The starting design was a 67-residue minibinder that lay against ADP-ribose pyrophosphatase from a Verrucomicrobiota bacterium, making contact mainly through its second helix, with help from its first.

Target sequence: MGKKTKKLPDYELAGIETIARGVCILEGKLLLCRAKGGKTTYLPGGHIEFGETGREALCREIKEELGLEAKTGAFLGVVENAFLQKGKPHAEINLVYELFLDEKEARTATAQEDWIEFEWCPLAELGQAHVLPSVFEVLAENPHAHFEV

Starting binder sequence: MTKKELLNELIKIAVEAQKKAYNGEDPEKSSRLFLEAFLYVIKVEMGEMTEEEVKKAVEKVRKKMAQ

Predicted complex (target, then binder):
């Protein structure tokens, strides 16, 4: 916080966003989402709001976006992501969880918001799916994602 | 086996482990196995593993699945 809350120019106000994301696999396919018209896919989820845990945020976002009741499983790790948006730096801290959906409900679910699309990507085709590589790359390199007791 | 066939074996293990975790079958073990298998799938898809490394990964996760 420092000693004050003065406003800085936009290029100096790099926000750090806290995001909950889910890994849901049904029948060998990974649930991914994409902004309509975009080529990049990403794990479903969204911002963690004041007063909720990452698990609560993930389930809320799934309900809002797919209309489904979800459960979380294991915590899979933390993934940092940094990017430029309109010339401004942004950083995300992603809390990644196992995400469980009922198979029958998931088959009939449709996007509940106009700006987003969902798809089920076969795991064998992840290399062609234009998935955000920084999220998966960091998760794959994170050794505490393989917890040893 | 080819690298693609080995990848498919990792996928089968990840799917089986996630089904077990979802069904509450030894959920802590099943979730850990899912994570390990899934991360191997990611590494293979990103071109970070040789065919020999994938063979070893498949053997490792298969043994854990059988335990």
């Amino acid at each position: 916080m420092g000693k004050k809350t003065k406003k800085l120019p936009d290029y100096e106000l790099a926000g750090i966003e806290t995001i909950a994301r889910g890994v849901c696999i049904l029948e060998g396919k990974l649930l991914l989402c994409r902004a309509k018209g975009g080529k990049t896919t990403y794990l479903p989820g969204g911002h963690i709001e004041f007063g909720e845990t990452g698990r609560e945020a993930l389930c809320r976002e799934i309900k809002e976006e797919l209309g489904l009741e979800a459960k979380t499983g294991a915590f899979l790790g933390v993934v940092e992501n940094a990017f430029l948006q309109k010339g401004k730096p942004h950083a995300e801290i992603n809390l990644v969880y196992e995400l469980f959906l009922d198979e029958k409900e998931a088959r009939t679910a449709t996007a509940q918001e106009d700006w987003i699309e969902f798809e089920w990507c076969p795991l064998a085709e992840l290399g062609q799916a234009h998935v955000l590589p920084s999220v998966f790359e960091v998760l794959a390199e994170n050794p505490h994602a393989h917890f040893e007791v | 086996m080819t690298k693609k066939e080995l990848l498919n074996e990792l996928i089968k293990i990840a799917v089986e482990a996630q089904k077990k975790a979802y069904n509450g079958e030894d959920p802590e073990k099943s979730s850990r196995l899912f994570l390990e298998a899934f991360l191997y799938v990611i590494k293979v898809e990103m071109g970070e593993m040789t065919e020999e490394e994938v063979k070893k990964a498949v053997e490792k996760v298969r043994k854990k699945m059988a335990q």

All structures here were computed, and each gain or loss of binding was a prediction that no measurement confirmed.

On the binder's second helix, Phe34 and Phe38 covered the target's strand residues Val23 and Ile25, while Ser31 hydrogen-bonded to its Glu98. Further along, binder Leu39, Ile42 and Lys43 met a target helix at Leu139, Phe136 and Ala140, respectively. The first helix contributed Ile11, Gln18 and Tyr22.

The first candidate was p.Ile11Met + p.Gln18Glu. Binder Ile11 had rested against target Leu123 and Ala124, and Gln18 against target Phe100. Compared with the starting design, its predicted binding was judged worse. It could not be placed reliably on the target. A new carboxylate near target Glu98 may have been unwelcome, but the two substitutions could not be separated.

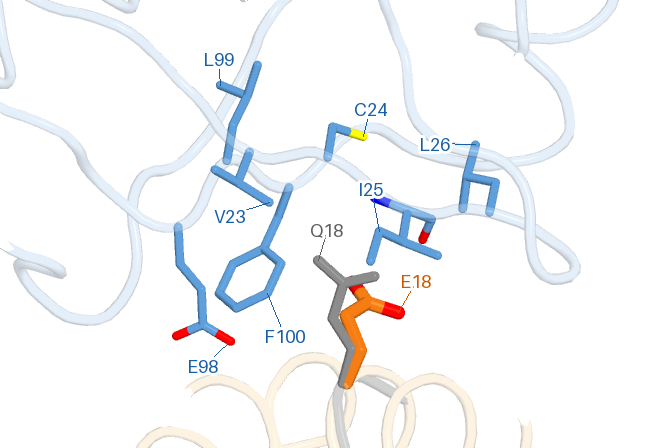
The p.Gln18Glu substitution overlaid on the earlier pose near target Val23, Ile25, Glu98 and Phe100, with the old side chain gray, the new one orange and target residues blue. Dashes in these pictures mark polar contacts in a single prediction; the text goes by what most predictions agree on, which may be fewer bonds.

Next, p.Phe34Tyr added a hydroxyl to the ring that touched target Val23, Ile25 and Glu98. Against the target, this made for a worse binder in the prediction. No dependable pose emerged, perhaps because a hydroxyl is costly to bury against aliphatic side chains.

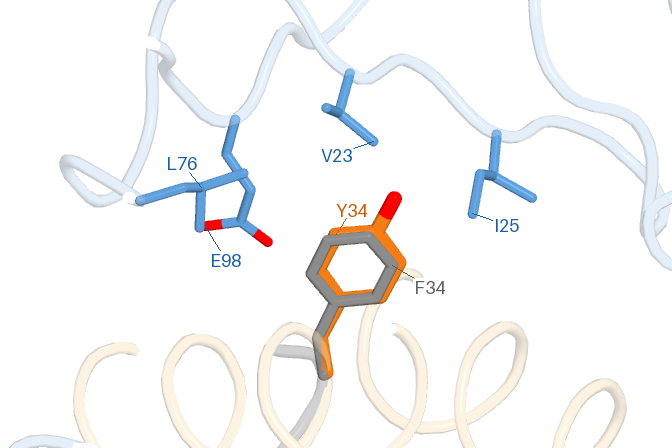
Overlay of p.Phe34Tyr on the earlier pose, with target Val23, Ile25, Leu76 and Glu98.

In p.Phe34Leu + p.Lys43Pro, the same ring was replaced along with the lysine that leaned on target Ala140. Relative to the starting design, this candidate was predicted to bind worse. Its position was uncertain. Leucine offers less surface than phenylalanine and proline disrupts helices, so either could have been responsible.

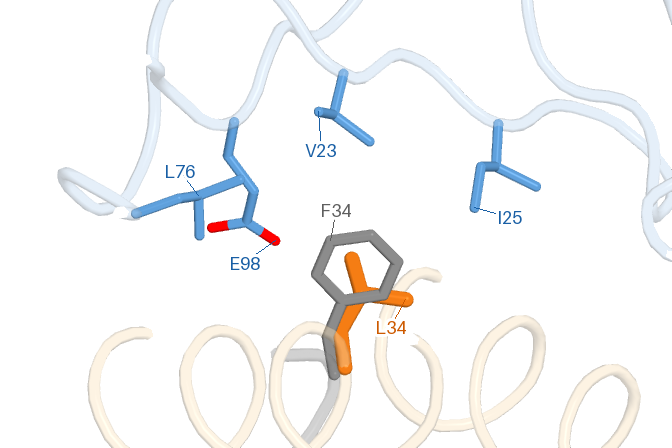
Overlay of p.Phe34Leu on the earlier pose, with target Val23, Ile25, Leu76 and Glu98.

The pairing p.Phe34Leu + p.Glu48Ile again took the ring off the target's strands, and also removed a binder loop charge close to the like charge of target Glu137. Its predicted effect was to weaken binding. The modelled complex was unreliable, and any relief of repulsion apparently failed to offset the other changes.

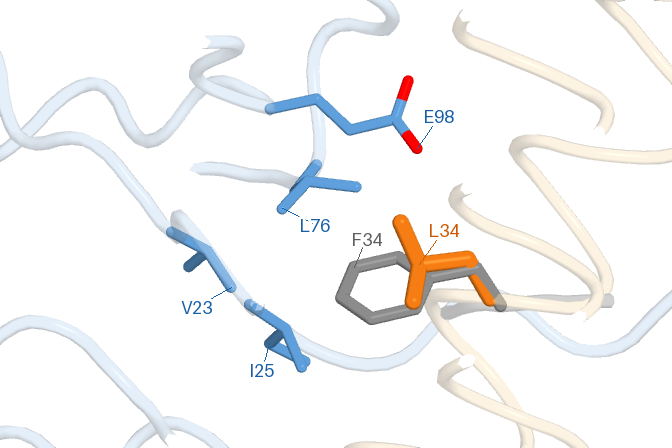
The p.Phe34Leu substitution beside target Val23, Ile25, Leu76 and Glu98.

With p.Phe38Ala, the binder gave up the ring that contacted target Val23, Ile25 and Leu123. There was reason to expect weaker binding. No trustworthy arrangement was found, and a methyl group presumably left too much of this hydrophobic patch uncovered.

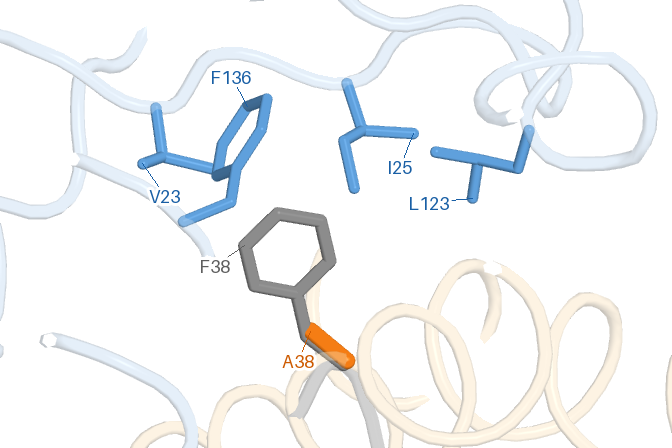
Overlay of p.Phe38Ala on the earlier pose, with target Val23, Ile25, Leu123 and Phe136.

The candidate p.Leu7Trp + p.Leu35Val changed one leucine that grazed target Ala124 and another that sat against target Leu76. Its computed binding was judged worse than that of the starting design. The pose was unresolved. A bulky tryptophan at the rim and a β-branched valine within a helix were both plausible liabilities.

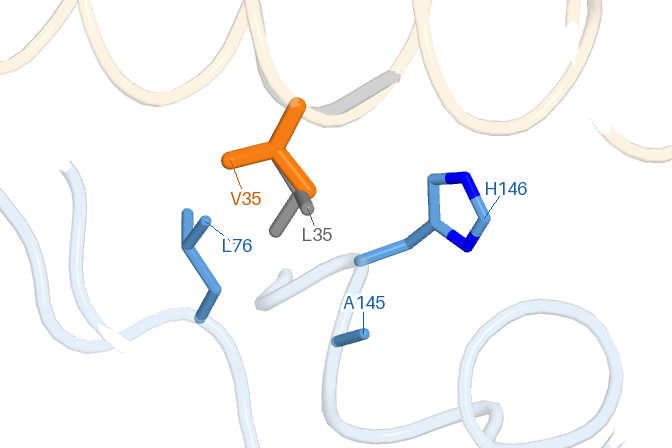
Overlay of p.Leu35Val on the earlier pose, with target Leu76, Ala145 and His146.

Then p.Ser31Asn + p.Ile42Ala altered the binder's hydrogen-bonding partner for target Glu98 and its contact with target Phe136. Together they made for a worse predicted binder. The candidate found no convincing seat, which could have reflected a disturbed hydrogen bond, lost hydrophobic surface or both.

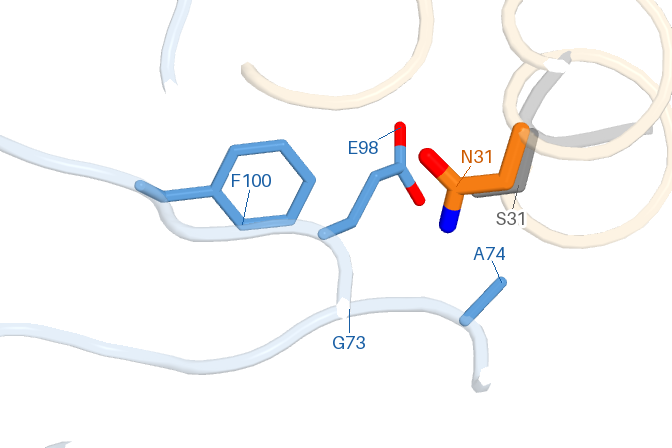
Overlay of p.Ser31Asn on the earlier pose, with target Ala74, Glu98 and Phe100.

The substitution p.Phe38His put a different ring at the position facing target Val23, Ile25 and Leu123. Relative to the starting design, it was predicted to bind worse. Its placement was doubtful. Taken with the alanine result, this suggested that the patch needed a side chain both large and nonpolar.

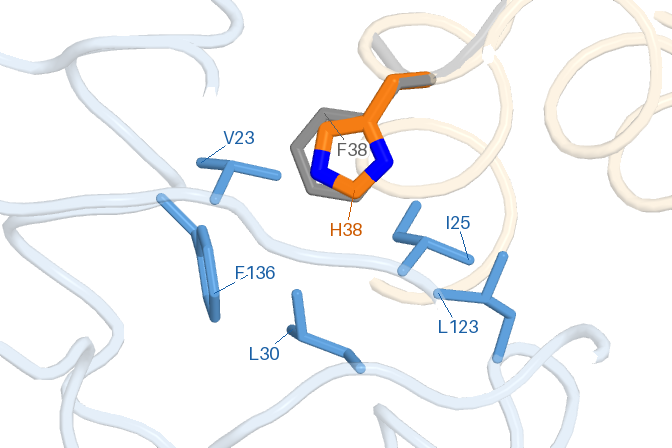
Overlay of p.Phe38His on the earlier pose, with target Val23, Ile25, Leu30, Leu123 and Phe136.

In p.Leu35Ala + p.Glu48Asp, the leucine against target Leu76 and the glutamate near target Glu137 were both shortened. The computed effect was to strengthen binding, and this became the best design so far. Binder Ala35 only brushed Leu76, and Asp48 had no persistent partner. Less bulk may have let the helix settle, and the shorter acid may have eased repulsion, though this candidate alone could not distinguish them.

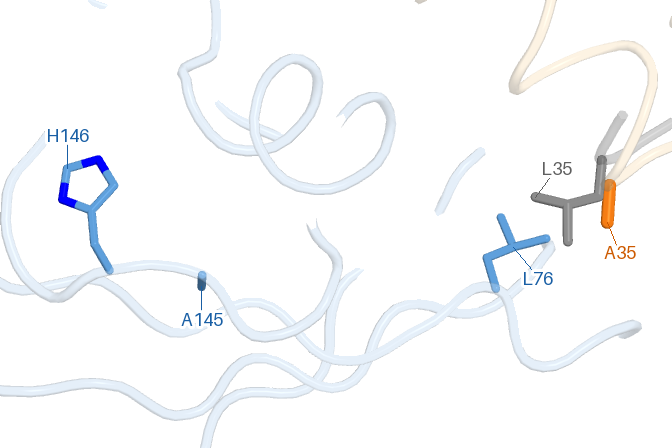
The p.Leu35Ala substitution beside target Leu76, Ala145 and His146.

On that background, p.Ala35Leu restored the leucine where alanine had skimmed target Leu76. There was reason to expect weaker binding than for the best design so far. The pose became uncertain again. Because binder Asp48 was retained, the comparison showed that alanine at position 35 mattered in its own right, probably by taking less room.

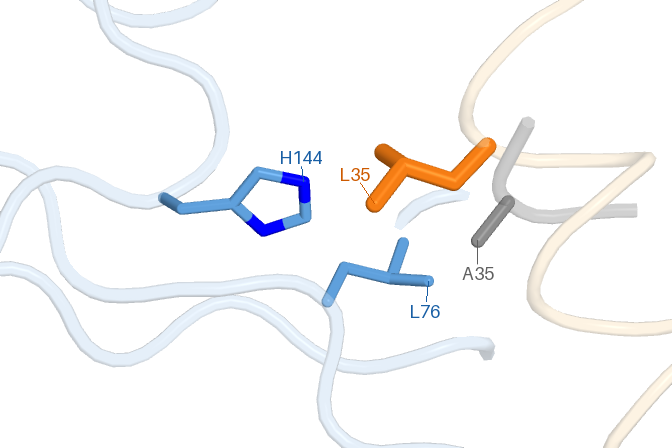
The p.Ala35Leu substitution beside target Leu76 and His144.

Next came p.Ser31Asn + p.Phe34Tyr. Binder Ser31 now touched target Ala74 as well as bonding to Glu98, and Phe34 reached target Val23, Ile25, Leu76 and Glu98. Predicted binding was judged far worse than for the best design so far. No reliable complex was obtained. Tyrosine alone had already fared poorly, so the asparagine's share remained unknown.

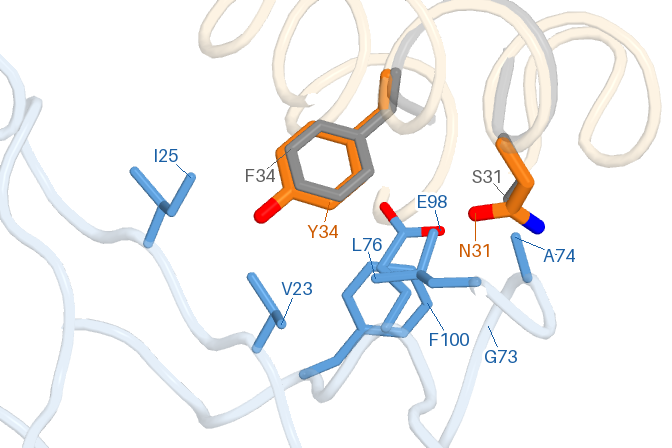
Overlay of p.Ser31Asn + p.Phe34Tyr on the earlier pose, with target Val23, Ile25, Ala74, Leu76 and Glu98.

The pair p.Asn8Val + p.Ser31Met replaced an asparagine that scarcely reached target Ala124 and the serine beside target Ala74 and Glu98. It made for a far worse binder in the model. Its orientation could not be established. Methionine is much larger than serine and lacks its hydroxyl, a plausible cause, although the valine could not be excluded.

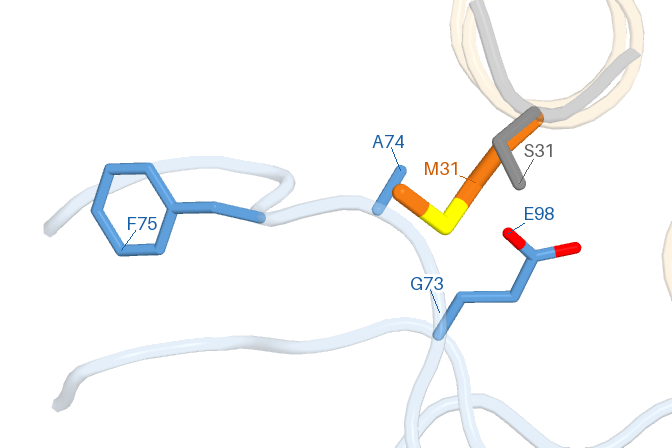
Overlay of p.Ser31Met on the earlier pose, with target Gly73, Ala74, Phe75 and Glu98.

On the binder's first helix, p.Tyr22Lys exchanged the ring that lay against target Phe100. Relative to the best design so far, it was predicted to bind far better, and it was carried forward. Lys22 kept the Phe100 contact and added a hydrogen bond to the backbone of target Leu101. Binder Gln18 also gained a bond to the backbone of target Val23 while losing its packing against Ile25. Lysine probably suited this spot because its aliphatic stem could lie along the ring while its amine reached the backbone, near the target's acidic Asp102 and Glu103.

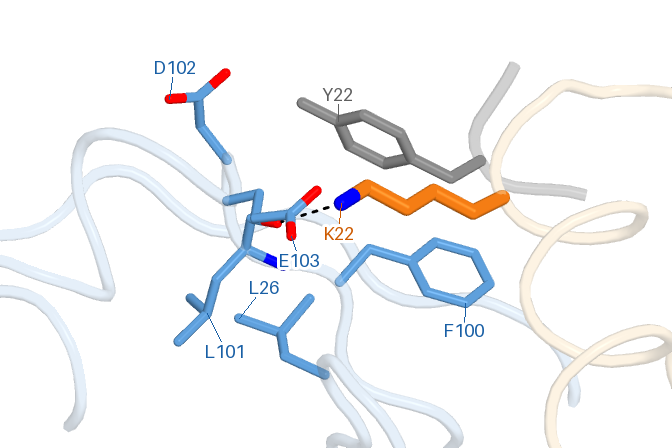
The p.Tyr22Lys substitution beside target Phe100, Leu101, Asp102 and Glu103.

The candidate p.Gln18Met + p.Glu45Val replaced two polar residues. Binder Gln18 had bonded to the backbone of target Val23 and Ile25 and touched Phe100; Glu45 had contacted target Ala124 and Leu126 and bonded to the backbone of Gly127. The predicted effect was to strengthen binding, giving a new best design so far. Met18 lay across target Val23, Ile25, Glu98 and Phe100, Val45 retained Leu126, and binder Phe38 gained target Phe136. Hydrophobic packing apparently outweighed the lost hydrogen bonds, though neither substitution was tested alone.

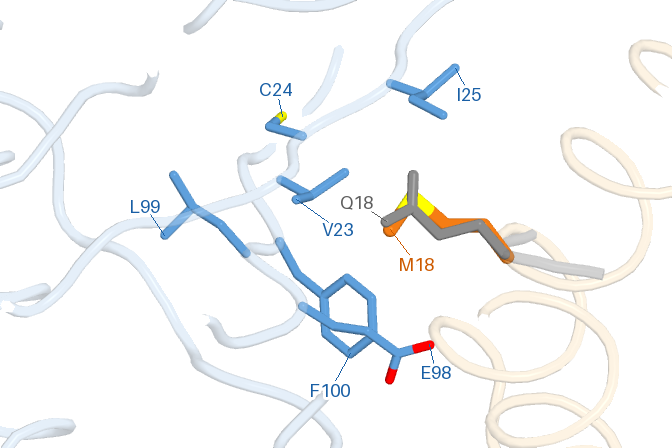
The p.Gln18Met substitution beside target Val23, Ile25, Glu98 and Phe100.

In the binder's loop, p.Asp48Lys reversed the charge of a residue that just reached target Ala140. There was reason to expect stronger binding, and the substitution was kept. Lys48 formed a salt bridge with target Glu141. A long, positive side chain was likely a better match for this acidic edge than a carboxylate.

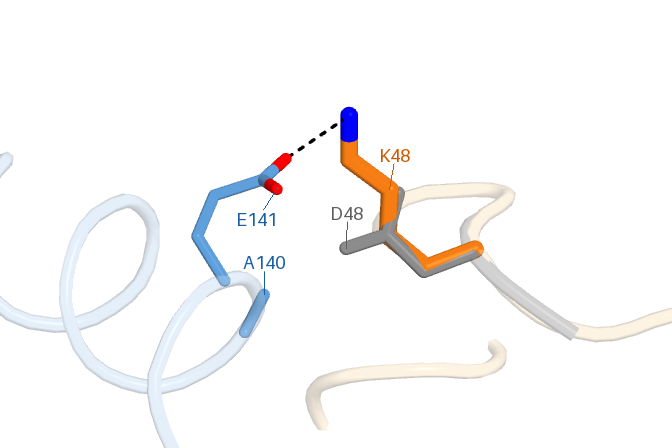
The p.Asp48Lys substitution beside target Ala140 and Glu141.

Then p.Ala35Phe enlarged the alanine, which by now contacted target Phe147. Against the best design so far, its computed binding was judged worse. Phe35 touched both target Leu76 and Phe147, and binder Met18 and Phe38 picked up target Phe100 and Leu123, respectively, but binder Phe34 lost Leu76. The new ring may have crowded its neighbour, consistent with the earlier preference for alanine over leucine.

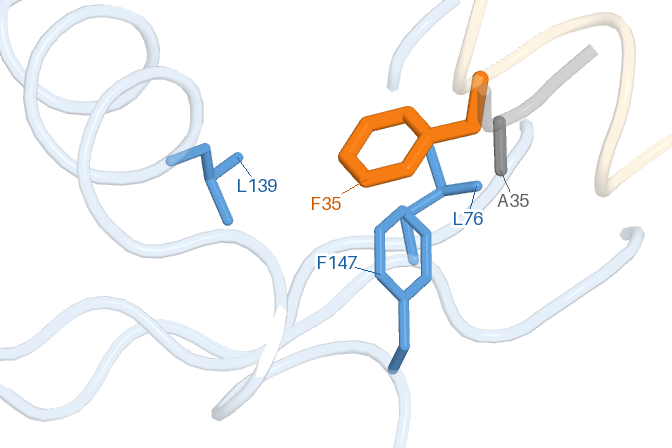
The p.Ala35Phe substitution beside target Leu76, Leu139 and Phe147.

The substitution p.Phe34Tyr was also tried on this background, where the ring contacted target Val23, Ile25, Leu76 and Glu98. It made for a far worse predicted binder. There was no credible pose, suggesting that gains elsewhere had not made the site tolerant of a hydroxyl.

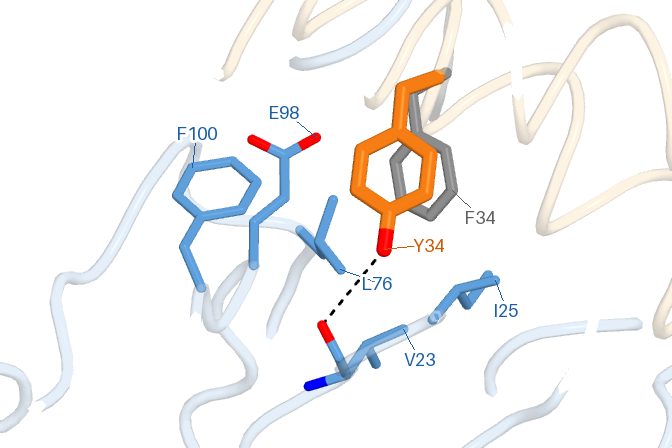
The p.Phe34Tyr substitution beside target Val23, Ile25, Leu76 and Glu98.

With p.Phe34Ala, the ring serving those same target residues was removed altogether. Relative to the best design so far, it was predicted to bind far worse. Ala34 made only glancing contact with target Glu98, which gained a hydrogen bond to the backbone of binder Ala35. Binder Met18 traded target Val23 for Phe100, and Phe38 gained target Leu123. These adjustments apparently could not replace the buried ring.

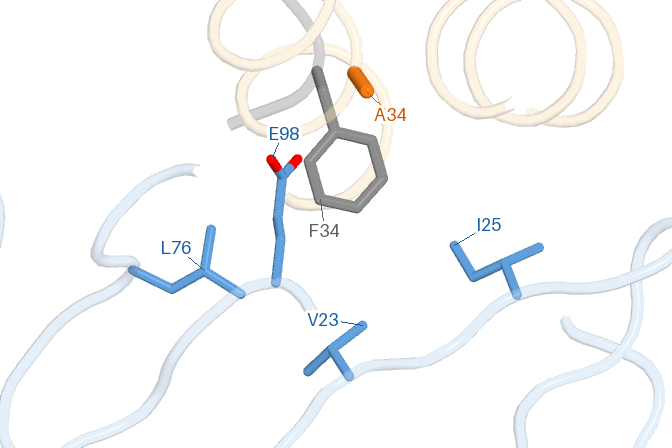
The p.Phe34Ala substitution beside target Val23, Ile25, Leu76 and Glu98.

The substitution p.Ile11Arg introduced a charge where isoleucine had nestled against target Leu123 and Ala124. Its computed effect was to weaken binding greatly. The binder could no longer be positioned with confidence, probably because this nonpolar patch offered little to compensate a guanidinium group.

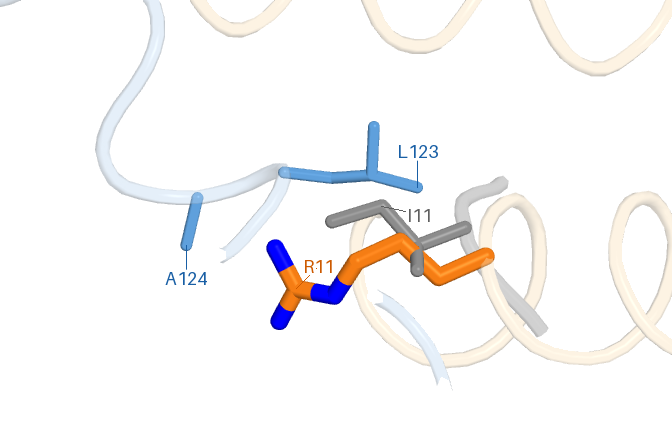
The p.Ile11Arg substitution beside target Leu123 and Ala124.

The best design overall carried p.Gln18Met + p.Tyr22Lys + p.Leu35Ala + p.Glu45Val + p.Asp48Lys, with position 48 having begun as glutamate. It was predicted to bind far better than the starting design, through a confidently modelled interface.

Final binder sequence: MTKKELLNELIKIAVEAMKKAKNGEDPEKSSRLFAEAFLYVIKVVMGKMTEEEVKKAVEKVRKKMAQ

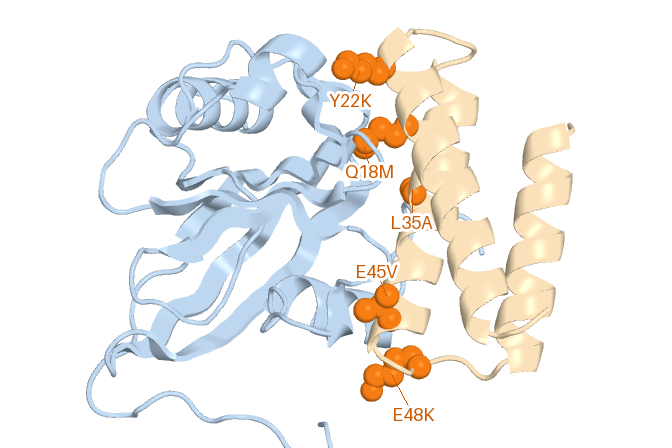
The whole final complex, with the target pale blue, the binder pale orange and the side chains that differ from the start shown as orange spheres.

For this target, the predictions favored a hydrophobic centre built on binder Phe34 and Phe38 over target Val23 and Ile25, with isoleucine at position 11 against target Leu123 and Ala124. Position 35 did best as alanine. Met18 and Val45 were favored as a pair. Binder Ser31, bonded to target Glu98, and Ile42, against target Phe136, seemed worth keeping, although each was changed only alongside another substitution. Binder Leu39, Lys43 and Met46 completed the contact with the target helix without being individually tested.

At the edges, the predictions favored lysines: one at position 22 to span target Phe100 and reach the Leu101 backbone, and one at 48 to pair with target Glu141. They argued against shrinking either central phenylalanine or making it more polar, against bulk at position 35, and against arginine at position 11.